The target was the NinB protein.

Target sequence: MEAEFLFHETTKDAAWQHLKEALATNKPHRVIIKPWKSTRSLSQNATFHMWCGEISKYLCDNGSKFTPETVKEMLKHTFLGYEVTEMIDATTQHTERVRTMRKTSKLDAGEMFHFMGQVERWATGIGCFVTIPENSEYMKLKREQDA

Starting binder sequence: GKSQKELVEEAASIVKKALKKNKDNPKALTKVAKDEKYVKELEKLVKKMSSKSYEKLKKELKKYVKNSKAGMIFLFDLFFKLDKAKIKADNDDQ

All structures and binding changes described here were computed predictions, not experimental observations.

## Round 1: T30K/M72Q/N91D

The starting binder was the first reference, the design to beat. Its T30 hydrogen-bonded to target S64, its M72 lay against target G125 and I126, and its N91 hydrogen-bonded to the backbone of target R99. For the T30K/M72Q/N91D variant, predicted binding deteriorated.

The variant could not be placed reliably on the target and was dropped. Lost hydrogen bonds or a more polar side chain beside I126 may have contributed, but the effects could not be separated.

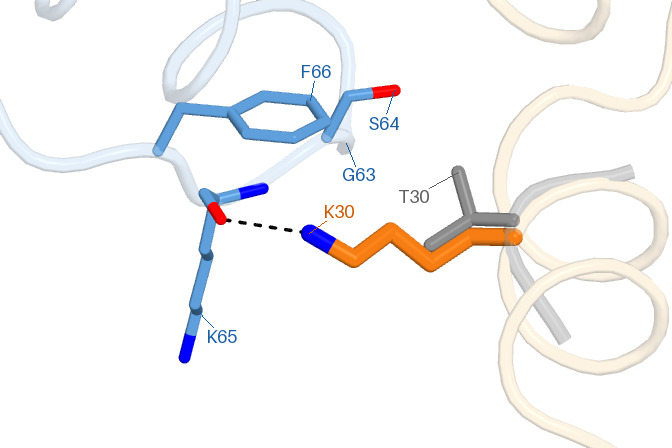
Binder edit T30K, with the old side chain in gray, the new one in orange, and target G63, S64, K65 and F66 in blue. In every panel, a dashed line is a polar contact in that particular model; the text counts only contacts that most of the models share.

## Round 2: F76M/Q94T

Binder F76 nestled among target M74, L75 and W122, while the terminal Q94 touched target R97 and hydrogen-bonded to its backbone. Once F76M/Q94T was introduced, the modelled interaction weakened.

No dependable structure emerged, and the reference stood. Flexible methionine may have filled the hydrophobic site less well than a ring, or threonine may have been too short to reach R97.

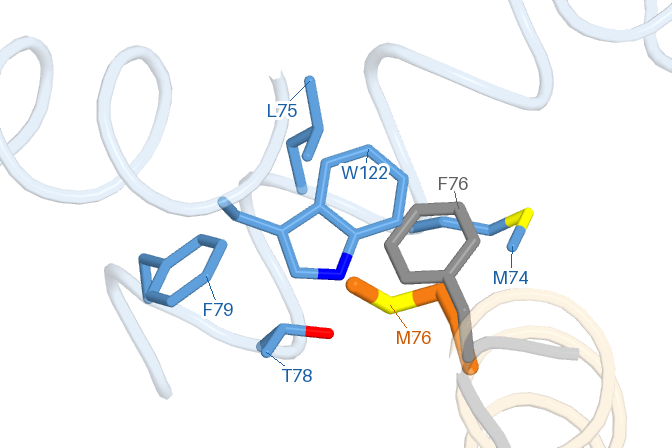
Binder edit F76M beside target M74, L75, T78 and W122.

## Round 3: D83L/N91W

Binder D83 rested against target H77 and hydrogen-bonded to it, while binder N91 bonded to the backbone of target R99. With D83L/N91W, the predicted result was a large loss of binding.

The pair was rejected, and its contacts remained uncertain. Each edit replaced a small hydrogen-bonding side chain with a more hydrophobic one, so this round alone could not assign the blame.

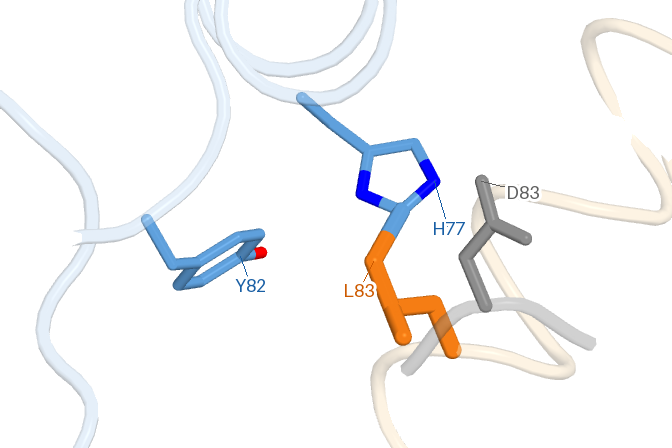
Binder edit D83L near target H77 and Y82.

## Round 4: I87K

Binder I87 sat against target Y82 and R99. The computed consequence of I87K was weakened binding.

Isoleucine stayed. Although the variant's placement was unreliable, a plausible reason was that lysine gave up a compact hydrophobic surface and brought a positive charge close to the target's arginine.

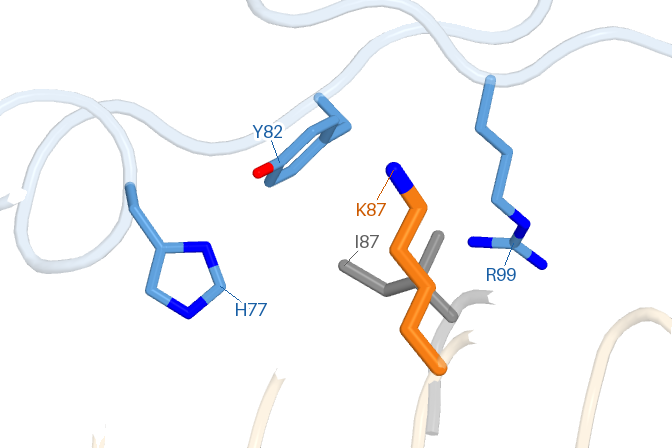
Binder edit I87K with target H77, Y82 and R99.

## Round 5: F76Q

F76Q changed only the binder ring that lay among target M74, L75 and W122. The predicted verdict was much worse binding.

No trustworthy arrangement of the complex was found, and F76 was retained. Burying an amide is costly without hydrogen-bond partners, so this patch probably needed a large nonpolar group, a reading consistent with round 2.

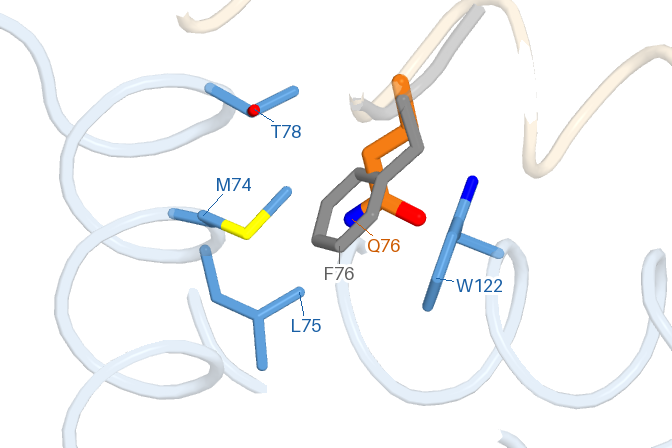
Binder edit F76Q, laid onto the reference's pose, with target M74, L75, T78 and W122.

## Round 6: K69H/M72I/F80G

Binder K69 and M72 both touched target I126, with M72 also reaching G125, and binder F80 covered target E73, M74 and H77. K69H/M72I/F80G was predicted to make the binder far looser than the reference.

The variant had no clear docking position and was discarded. Removing the ring at position 80 likely sacrificed a broad contact surface, though either edit beside I126 could also have hurt.

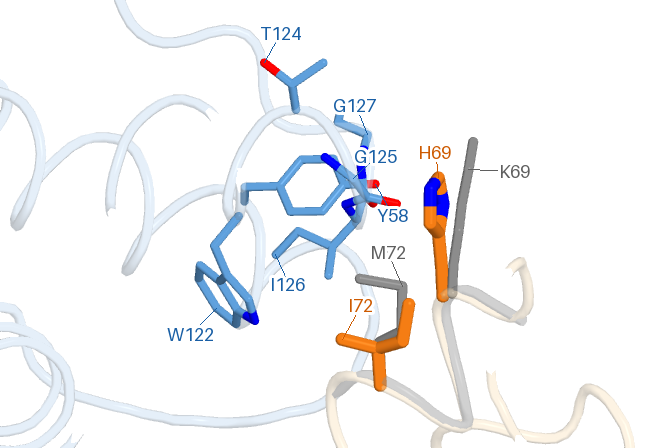
Binder edits K69H/M72I, laid onto the reference's pose, near target Y58, W122, G125 and I126.

## Round 7: I87L

Binder I87, which contacted target Y82 and R99, was exchanged for its isomer. For the I87L variant, predicted binding persisted about unchanged.

Leucine met the same target residues, and with no clear gain the reference kept I87. Read alongside I87K, this suggested that hydrophobic character mattered more here than the exact branching.

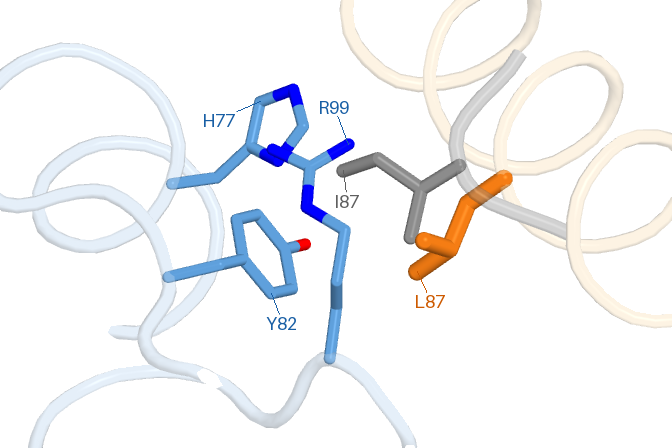
Binder edit I87L with target H77, Y82 and R99.

## Round 8: I73L/Q94D

Binder I73 fitted against target L59 and I126, and binder Q94 bonded to the backbone of target R97. Once I73L/Q94D was introduced, the computed interaction weakened sharply.

Neither edit was kept, and there were no reliable contacts to explain the loss. Position 73 may have been more sensitive to shape than position 87, but the shorter, charged aspartate at 94 was also a suspect.

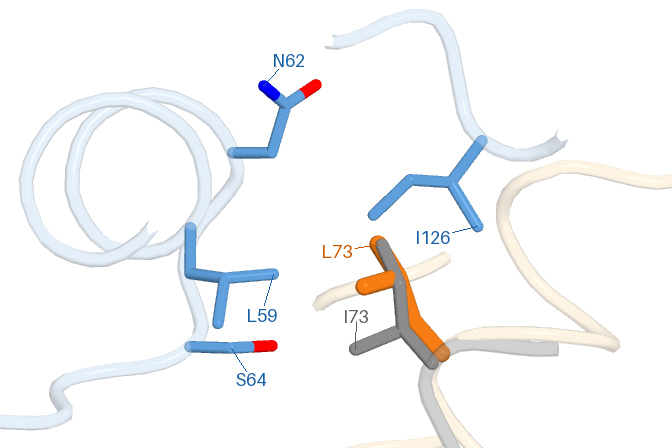
Binder edit I73L among target L59, N62, S64 and I126.

## Round 9: T30S/D77E/F80Y

In the binder, T30 hydrogen-bonded to target S64, D77 touched target F66, and F80 lay across target E73, M74 and H77. With T30S/D77E/F80Y, the predicted result was an improvement in binding, and this variant became the reference.

S30 still touched S64, without the hydrogen bond, and Y80 kept M74 and H77 but not E73. E77 reached target M74 as well as F66. Glutamate's extra methylene may have extended the packing, although no edit could be credited individually.

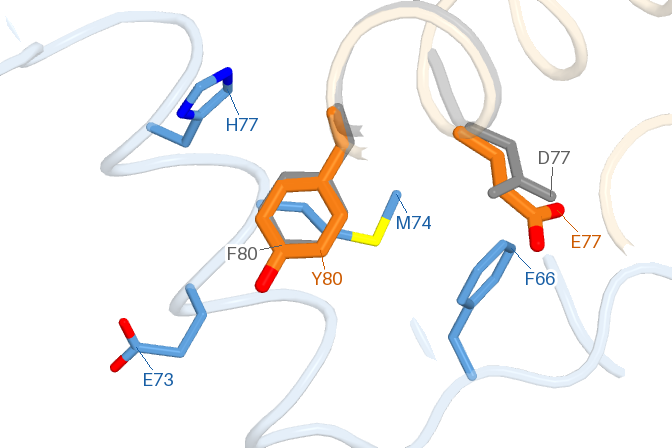
Binder edits D77E/F80Y with target F66, E73, M74 and H77.

## Round 10: P26V/D83L

Binder P26 only grazed target N62 and S64, while binder D83 touched and hydrogen-bonded to target H77. The modelled consequence of P26V/D83L was strengthened binding, and both edits entered the reference.

V26 settled against N62, and L83 traded the hydrogen bond for packing against target H77 and Y82. Elsewhere, binder K69 gained a hydrogen bond to N62, and binder Y80 reached target E73, so a small shift in fit may have helped. Because D83L was tolerated here, N91W became the likelier cause of the loss in round 3, though the surrounding sequence differed.

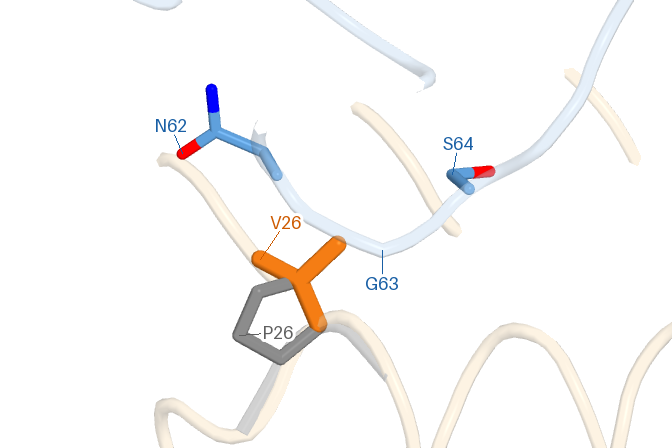
Binder edit P26V beside target N62, G63 and S64.

## Round 11: Q94N

Q94N shortened the binder's terminal side chain, which hydrogen-bonded to the backbone of target R97. The predicted verdict was essentially steady binding.

Asparagine made the same bond, perhaps because a flexible chain end could accommodate either amide. The reference retained Q94.

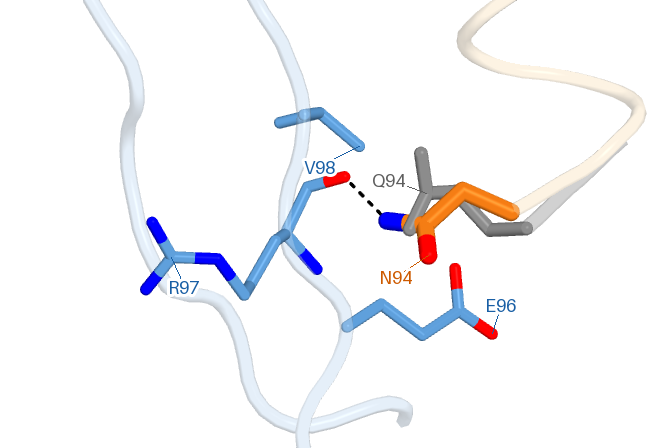
Binder edit Q94N alongside target E96, R97 and V98.

## Round 12: K69Q/Y80A/Q94W

Binder K69 touched target Y58, N62 and I126 and hydrogen-bonded to N62. Binder Y80 spanned target E73, M74 and H77, and binder Q94 held the backbone of target R97. K69Q/Y80A/Q94W made the binder much looser than the reference in the prediction.

The variant was set aside without a credible bound structure. As in round 6, removing the ring at 80 accompanied a large loss, which suggested its importance without isolating it.

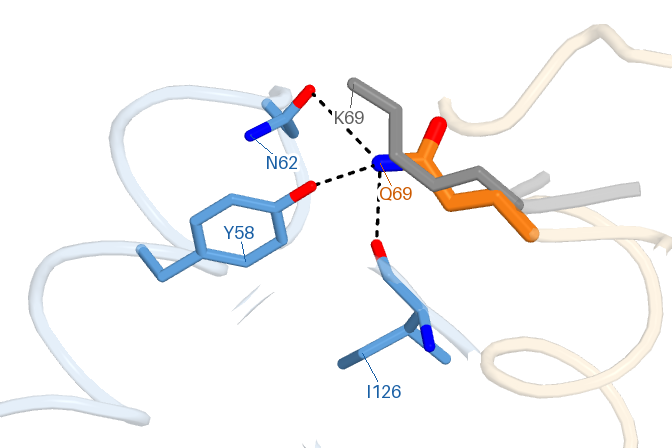
Binder edit K69Q with target Y58, N62 and I126.

## Round 13: E77K

Binder E77 lay against target F66 and M74. For the E77K variant, predicted binding deteriorated greatly, so glutamate stayed.

Lysine kept F66 but lost M74, and binder V26 and S30 lost their contacts with target N62 and S64. Reversing the charge apparently disturbed the fit of a second binder helix. E77 had shown no salt bridge to the target, so the contacts did not fully explain the preference for an acid.

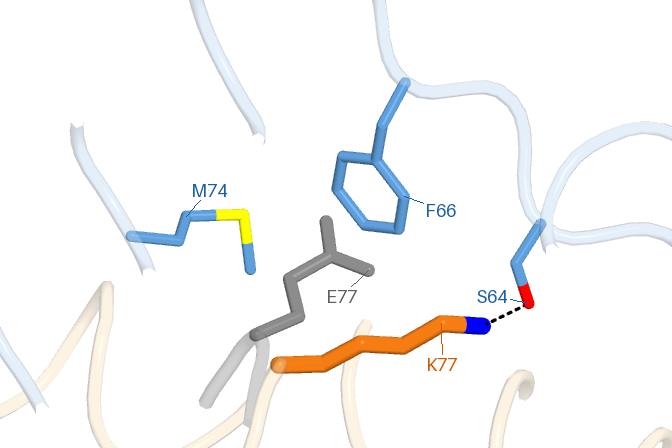
Binder edit E77K near target S64, F66 and M74.

## Round 14: M72W/L83T/N91L

In the binder, M72 contacted target G125 and I126, L83 contacted target H77 and Y82, and N91 touched target V98 while bonding to the backbone of R99. Once M72W/L83T/N91L was introduced, the modelled interaction weakened severely, and the reference stood.

W72 kept only I126, T83 kept only H77, and L91 touched R99 without a hydrogen bond. Binder V26 gained contact with target S64, but binder D90 lost its salt bridge to R99, and binder Q94 its bond to target R97. Leucine's side chain cannot hydrogen-bond, so N91L may have loosened the binder's end from the target strand, with the other edits possibly adding to the loss.

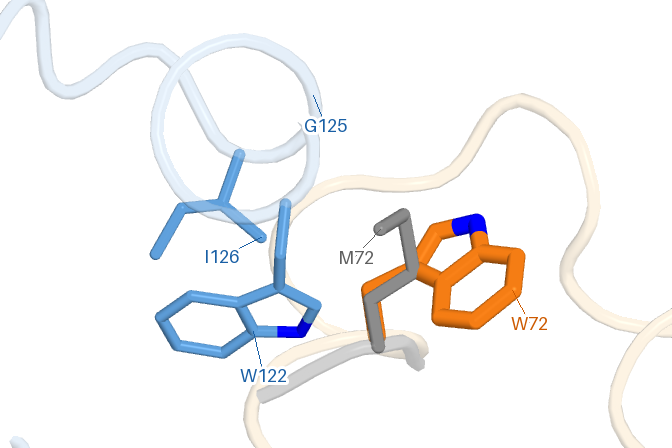
Binder edit M72W beside target W122, G125 and I126.

## Round 15: L83G

L83G removed the binder side chain that rested on target H77 and Y82. The predicted result was a large improvement in binding, and the variant became the reference.

G83 scarcely reached H77, so its own contacts did not explain the gain, and glycine usually destabilizes helices. One possibility was that the freed space let H77 sit more comfortably against the helix. In this complex, H77 hydrogen-bonded to the backbone of binder F79.

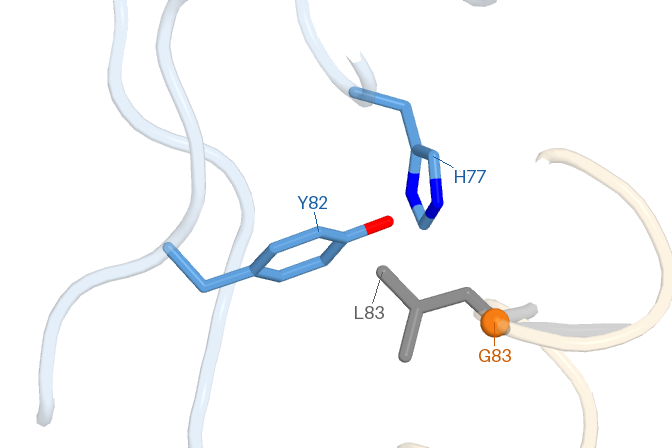
Binder edit L83G with target H77 and Y82.

## What the predictions favored

The best design came from round 15. It carried P26V/T30S/D77E/F80Y/D83G relative to the start and was predicted to bind far better.

Final binder sequence: GKSQKELVEEAASIVKKALKKNKDNVKALSKVAKDEKYVKELEKLVKKMSSKSYEKLKKELKKYVKNSKAGMIFLFELFYKLGKAKIKADNDDQ

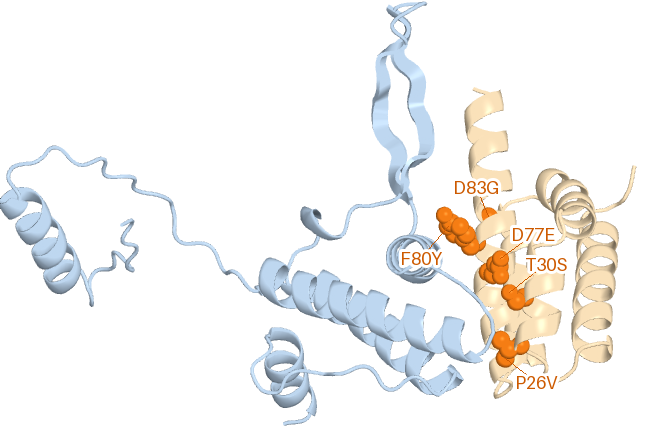
The final complex, with the target in pale blue, the binder in pale orange, and side chains that differ from the start as orange spheres.

The predictions favored an interface carried mainly by one binder helix. It presented a large nonpolar ring, F76, to target M74, L75 and W122, and isoleucine or leucine at 87 to target Y82 and R99. Combined edits gave less direct support for an aromatic ring at 80 and for keeping K69, M72 and I73 beside target I126. An acidic residue suited binder position 77, and glycine did best at 83, beside target H77.

At the edges, the favored binder placed the small V26 and S30 against target N62 and S64, and its K69 hydrogen-bonded to target Y58 and N62. Its D90 paired with target R99, while amides at 91 and 94 bonded to the target's strand backbone. The clearest things to avoid were a polar residue at 76 and lysine at 77 or 87. More tentatively, the predictions also disfavored removing the ring at 80 or replacing N91 with a bulky hydrophobic side chain.